# Nanobody mutants against a DUF2007 domain-containing protein

The target was a DUF2007 domain-containing protein from a Rikenellaceae bacterium.

Target sequence: MKDTKMDSTSLIALARFDRAEQLAVARSILDNANIDSVVRNEYTATILPLGDNFAAELMVREEDAARASRLLRDFIKGI

Starting nanobody, numbered sequentially along the chain: QVQLVESGGGLVQPGRSLRLSCAASGYSFRFAFMAWYRQAPGKQRELVASIDIDGYTDYADSVKGRFTISRDNGKNTVYLQMNSLKPEDTAVYYCNVRGSSYWGQGTQVTVSS

All structures and effects on binding were computed, and none was tested experimentally.

## Contacts across the three CDRs

Within the binder, R30D, F31I, D54H and S100I together sharply decreased predicted affinity. No reliable pose emerged. In the starting template, Arg30 had formed a salt bridge with target Glu62, and Asp54 with target Arg73. Reversing one charge and removing the other plausibly disrupted both pairs.

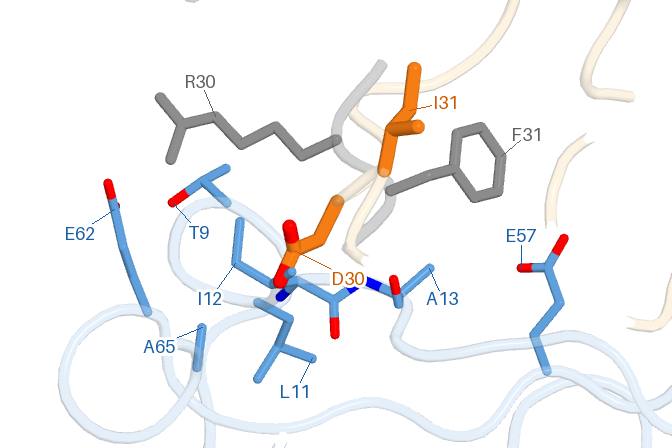
R30D and F31I are overlaid on the earlier pose near target Ile12, Ala13 and Glu62, with old side chains gray, new ones orange and target residues blue. Dashes in these pictures mark polar contacts in a single prediction; only those that persist from model to model count as bonds in the text.

Following S28N, F31Y, D58E and G99P, the modeled complex was more stable, and this mutant became the template. In CDR3, Pro99 lay against target Phe17, Ile76 and Ile79, a hydrophobic patch that glycine had left unused. In CDR1, Tyr31 added hydrogen bonds to target Arg16 and Glu57, while Asn28 made no persistent contact. Glu58 in CDR2 kept the salt bridge to target Lys77 and also packed against it. The new packing and hydrogen bonds may both have contributed.

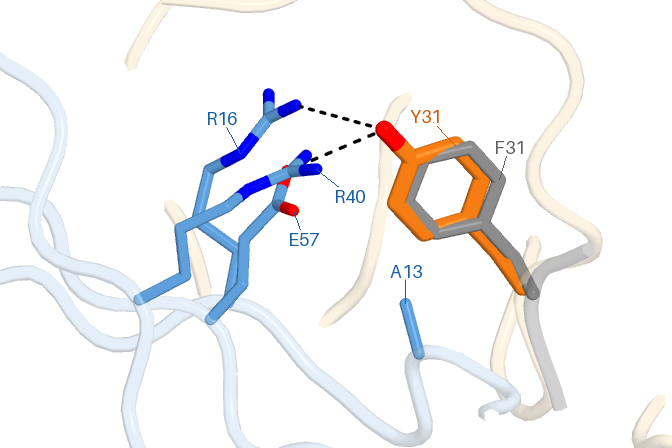
F31Y is shown with target Ala13, Arg16 and Glu57.

For Y31W with Y102D, the prediction was a large setback. Binder Asp102 gained a salt bridge to target Arg16, but Trp31 gave up the tyrosine's hydrogen bonds and moved to target Ile12, Glu62 and Ala65. The pose shifted, and CDR1 lost backbone hydrogen bonds to target Ala13, which may have outweighed the new charge pair.

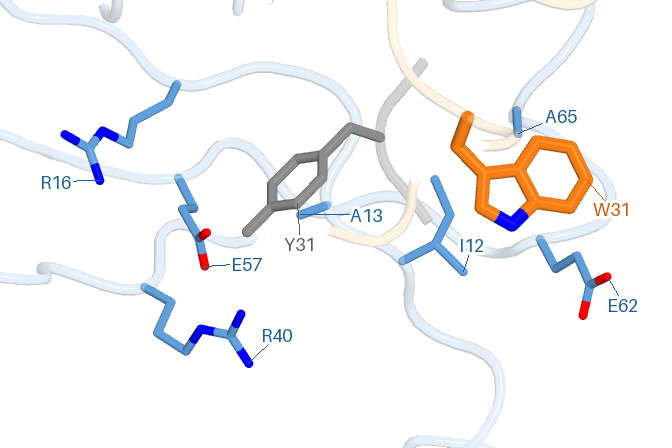
Y31W is shown with target Ile12, Arg16, Glu57, Glu62 and Ala65.

Given F29Y and S101M, binding was expected to improve, and both were carried forward. Binder Tyr29 retained the phenylalanine's packing on target Arg40 and Met59 and added a hydrogen bond to Arg40. Met101, like the serine, bonded to target Asp18 through its backbone, so the new hydroxyl offered the more direct explanation.

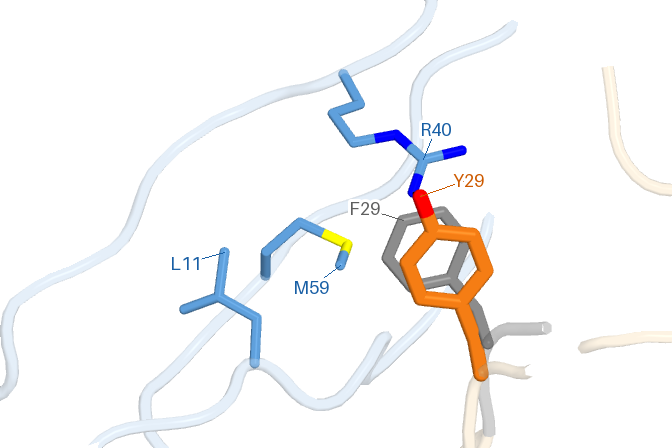
F29Y is shown with target Arg40 and Met59.

## The helical face and adjoining strands

With D52L and Y56F present, the binder's hold was predicted to loosen. Leu52 rested on target Ser69 but could not replace the aspartate's salt bridge to target Arg73, and binder Asp54 lost its bridge to the same arginine. Phe56 lacked the hydroxyl that had bonded to target Lys77. This basic helix appeared to favor polar, acidic partners.

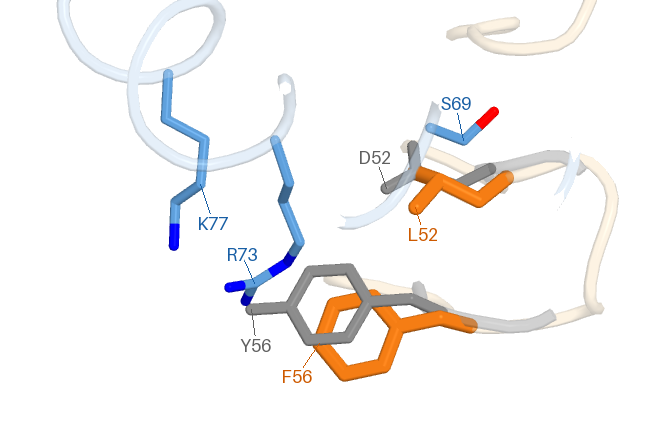
D52L and Y56F are shown with target Ser69, Arg73 and Lys77.

With Y29S, Y56G, P99G and M101S, the modeled binder held the target far less firmly. The smaller residues at binder positions 29, 56 and 101 made no lasting contact, and Gly99 only grazed target Arg16, leaving the hydrophobic patch. The pose shifted, probably because several supports were removed at once.

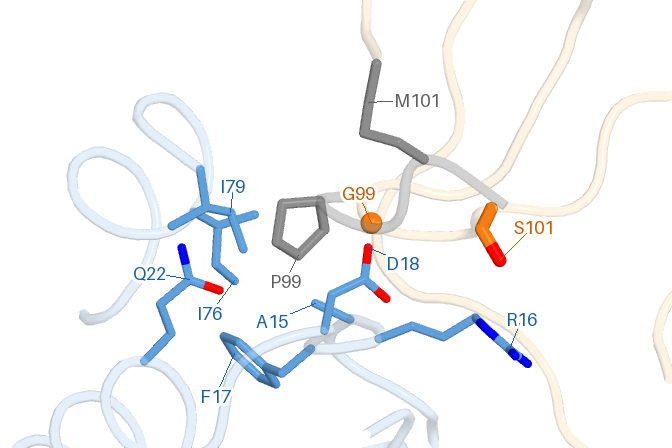
P99G and M101S are shown with target Phe17, Asp18, Ile76 and Ile79.

The combination of Y29V, Y31R, F33T and I53L greatly reduced predicted affinity. The mutant could not be placed with confidence. In the template, binder Phe33 had contacted target Leu14, Ser69, Leu72, Arg73 and Ile76, bridging strand and helix. Threonine was probably too small for that role, although two other aromatic rings were removed with it.

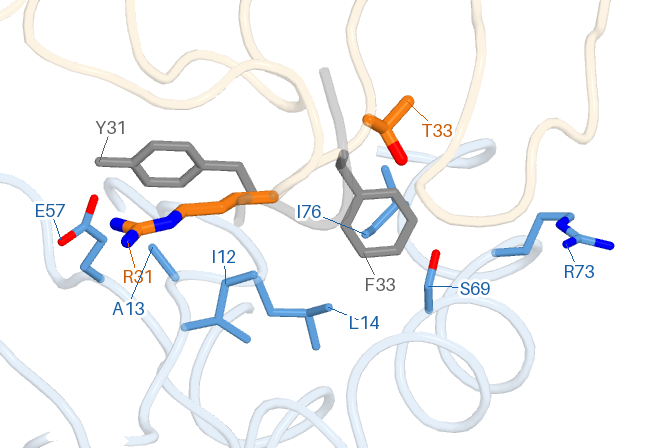
F33T and Y31R are shown with target Ala13, Leu14, Arg73 and Ile76.

## CDR3 and the strand edge

After Y56F and P99R, the computed complex was less stable. Binder Phe56 again lacked the hydrogen bond to target Lys77. Arg99 kept target Ile76 but left Phe17 and Ile79, suggesting that a long, charged side chain suited this patch poorly. Binder Phe33 also lost its backbone bond to target Leu14.

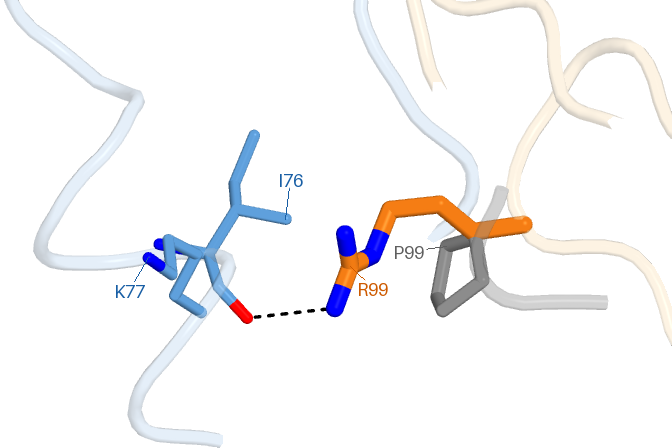
P99R is shown near target Ile76 and Lys77, with the old binder overlaid on the new pose.

R98Q with S100R amounted to a major predicted setback. No dependable pose was found. Both original residues had made backbone hydrogen bonds with target Arg16, while Arg98 also touched target Ile76 and Ser100 bonded to target Asp18. A bulky cation at position 100 may have crowded or repelled target Arg16.

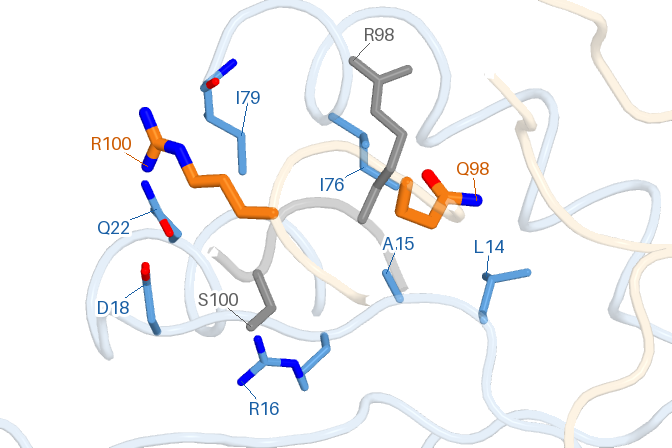
R98Q and S100R are shown with target Arg16, Asp18 and Ile76.

Given V97Y and P99V, diminished binding was expected. Binder Val99 still covered the hydrophobic patch, but Tyr97 lost the original valine's packing on target Ala15 and Arg16. Backbone bonds from binder Phe33 and Arg98 to the target strand also disappeared. The large ring, or the loss of proline's rigidity, may have disturbed the loop.

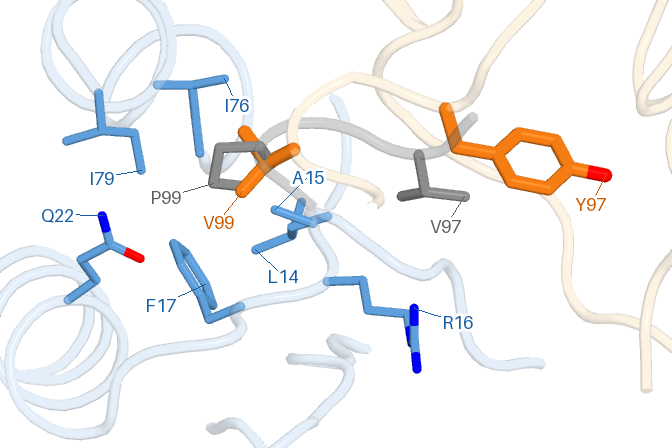
P99V and V97Y are shown with target Ala15, Arg16, Phe17 and Ile76.

## CDR1 and neighboring loops

With Y27S and I53G in place, the hold was predicted to tighten greatly, and this mutant became the template. Binder Ser27 hydrogen-bonded to target Glu57, whereas the tyrosine had made no stable contact. Gly53 traded packing on target Ile12 and Ala65 for a backbone bond to target Ser69.

CDR1 also rearranged. Asn28 paired with the backbone of target Ala13, and Tyr29 moved from target Arg40 and Met59 to Ala13 and Glu57. In this template, binder Tyr31 lay against target Ile12, Glu62 and Ala65 and hydrogen-bonded to Glu62. Removing bulk may have let the loops settle more favorably, though neither mutation was tested alone.

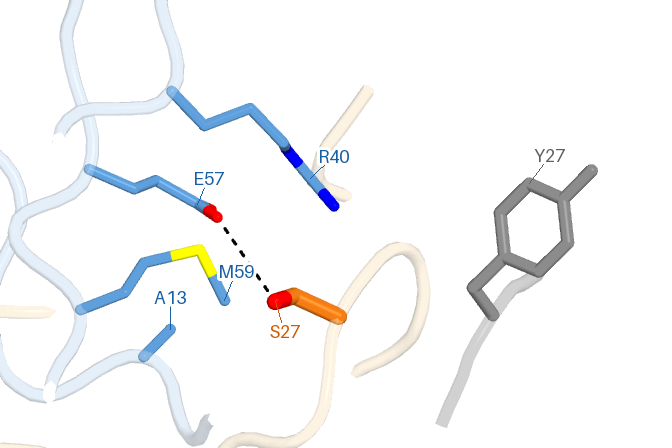
Y27S is shown near target Ala13 and Glu57, with the old binder overlaid on the new pose.

With N28S and Y29F, the binder was predicted to hold the target less firmly. Ser28 preserved the backbone pairing but no longer touched target Ile12. Phe29 kept its packing but could not hydrogen-bond to target Glu57. These modest side-chain losses may have added up.

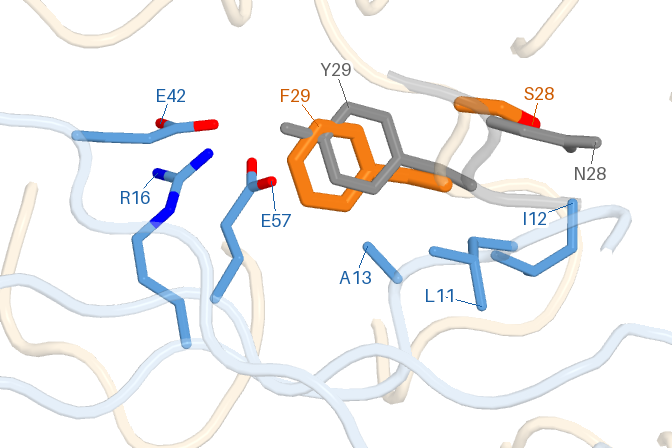
Y29F and N28S are shown with target Ile12, Ala13 and Glu57.

Together, R30N, Y31L, G53N and P99T markedly lowered predicted affinity. Binder positions 30 and 31 lost their salt bridge and hydrogen bond to target Glu62, and Thr99 no longer reached target Ile79. Asn53 still bonded to target Ser69, but binder Ser27 and Asn28 lost their hydrogen bonds. Much of the cost probably lay in the weakened anchoring of CDR1.

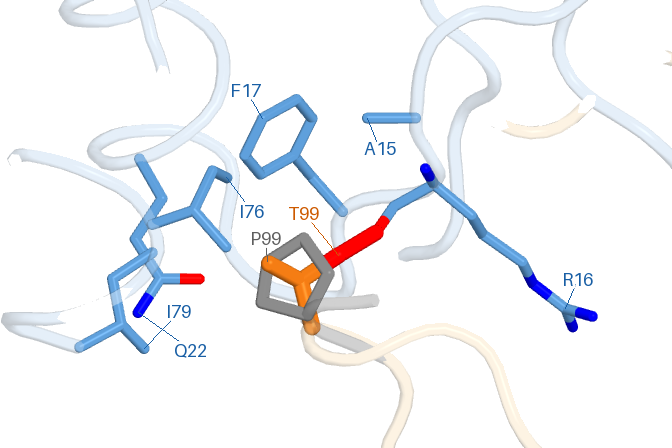
P99T is shown with target Arg16, Phe17, Ile76 and Ile79.

Following Y29I and S100G, the modeled complex was less stable. Binder Ile29 failed to keep the tyrosine's contacts with target Ala13 and Glu57. Gly100 retained the backbone bond to target Arg16 but lost the serine's packing there and its hydrogen bond to target Asp18. New contacts from the binder's N-terminus apparently did not compensate.

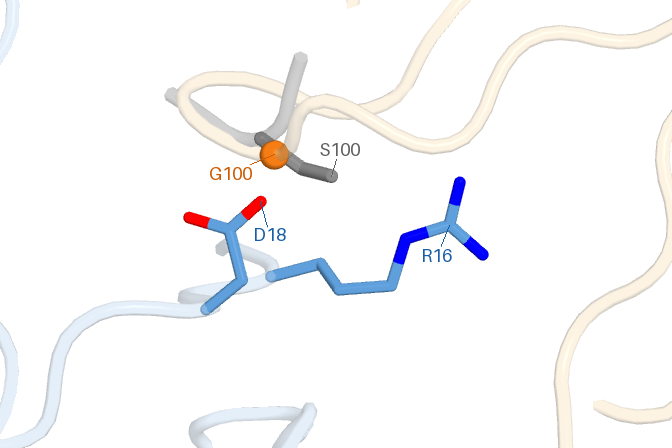
S100G is shown with target Arg16 and Asp18.

For Y29M, A32Y, V97K and Y102F, the predicted change was roughly neutral, and the template was retained. Binder Met29 made no persistent contact, but Tyr32 spread along target Ala13 to Arg16 and bonded to target Glu57. Binder Lys97 formed a salt bridge with that glutamate, though close to the like charge of target Arg16. Binder Phe102 reached target Ile47, Leu48 and Ala55. These gains seemed to offset the losses, which included hydrogen bonds from binder Ser27, Asn28 and Ser100.

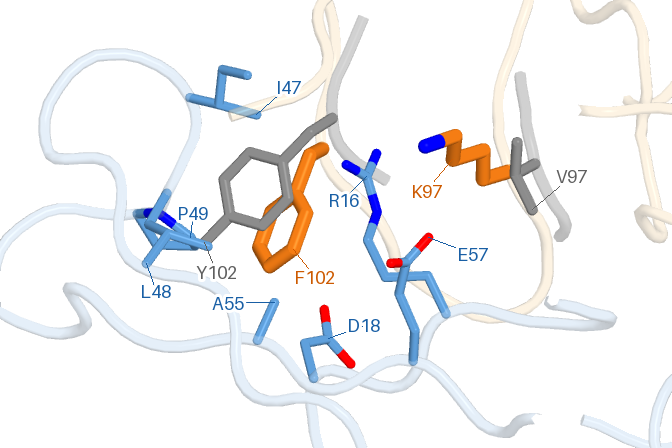
Y102F and V97K are shown with target Arg16, Ile47, Leu48 and Glu57.

## The junction of strand and helix

Given A32L, F33P, Y56L and R98Y, binding was expected to be greatly diminished. No credible pose was obtained. Proline at binder position 33 lacked both the phenyl ring and a backbone NH, so it may have disrupted helix packing and pairing with target Leu14. The other mutations altered residues that had touched target Leu14, Arg73 and Ile76, leaving the cause unresolved.

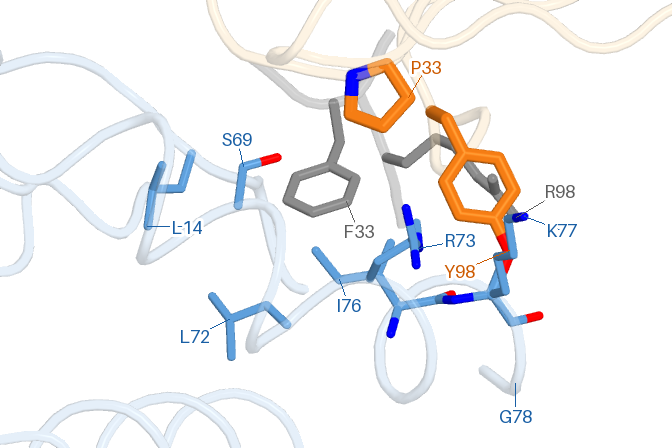
F33P and R98Y are shown with target Leu14, Leu72, Arg73 and Ile76.

With F33L, Y56W, V97L and Y102N present, the hold was predicted to loosen. Binder Leu33 kept target Leu14 and Ile76 but lost Ser69, Leu72 and Arg73. Binder Trp56 and Leu97 preserved their predecessors' contacts, and Asn102 hydrogen-bonded to target Asp18. Reduced coverage of the helix was therefore the likeliest cause.

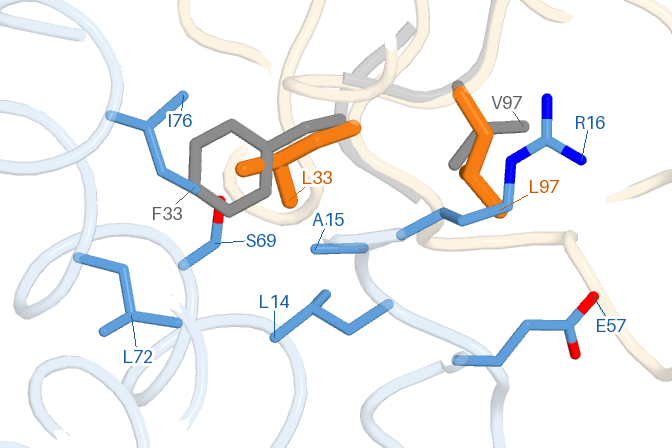
F33L and V97L are shown with target Leu14, Ala15, Leu72 and Ile76.

With F33S and D52E, the modeled binder held the target much less firmly. Ser33 kept its backbone bond but packed only against target Ile76. Glu52 touched target Arg73 without forming the salt bridge, suggesting that side-chain length mattered as well as charge. Binder Tyr31 also lost contact with target Glu62.

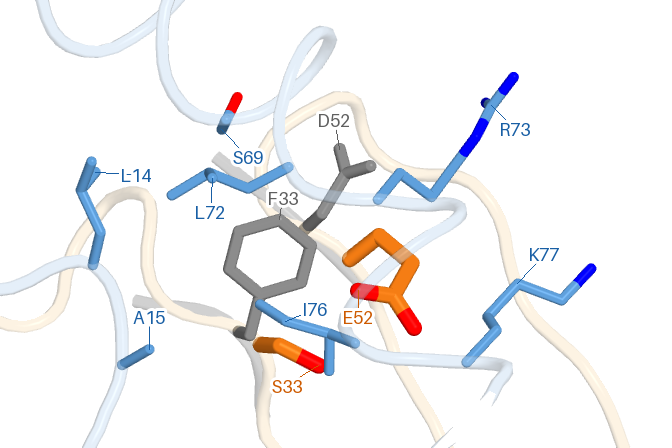
F33S and D52E are shown with target Ser69, Leu72, Arg73 and Ile76.

## Features favored by the predictions

The best design carried Y27S, S28N, F29Y, F31Y, I53G, D58E, G99P and S101M. It had a confidently modeled interface and was predicted to bind far better than the starting nanobody.

Final sequence: QVQLVESGGGLVQPGRSLRLSCAASGSNYRYAFMAWYRQAPGKQRELVASIDGDGYTEYADSVKGRFTISRDNGKNTVYLQMNSLKPEDTAVYYCNVRPSMYWGQGTQVTVSS

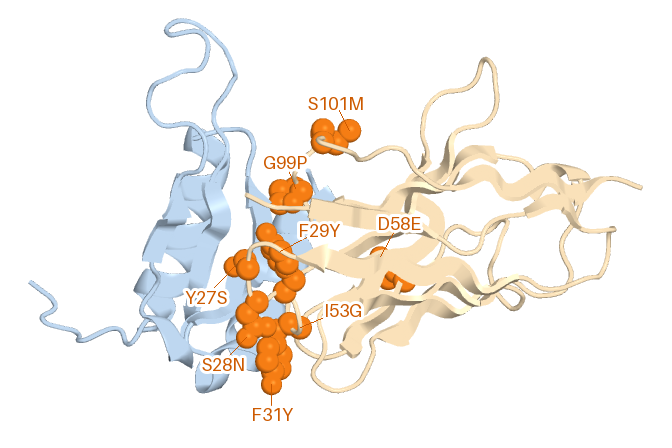
The whole final complex is shown with the target pale blue, the binder pale orange and side chains that differ from the start as orange spheres.

Because mutations were always combined, individual preferences remained inferences. The predictions favored backbone pairing of binder Asn28, Phe33, Arg98 and Ser100 with the target strand from Ala13 to Arg16. They also favored an aromatic ring at binder position 33 against the helix, compact Pro99 on target Phe17, Ile76 and Ile79, and little bulk at binder positions 27 and 53.

Around this core, the preferred chemistry complemented the target's charges. Binder Asp52, Asp54 and Glu58 faced target Arg70, Arg73 and Lys77, with Tyr56 packed alongside. Binder Arg30 and Tyr31 engaged target Glu62, and Ser100 engaged target Asp18. Binder Ser27 and Tyr29 bonded to target Glu57, although other partners for that glutamate appeared able to substitute.

The predictions disfavored mutants that shrank binder Phe33, replaced Pro99, broke the salt bridges or disturbed the backbone pairing, even when they gained contacts elsewhere.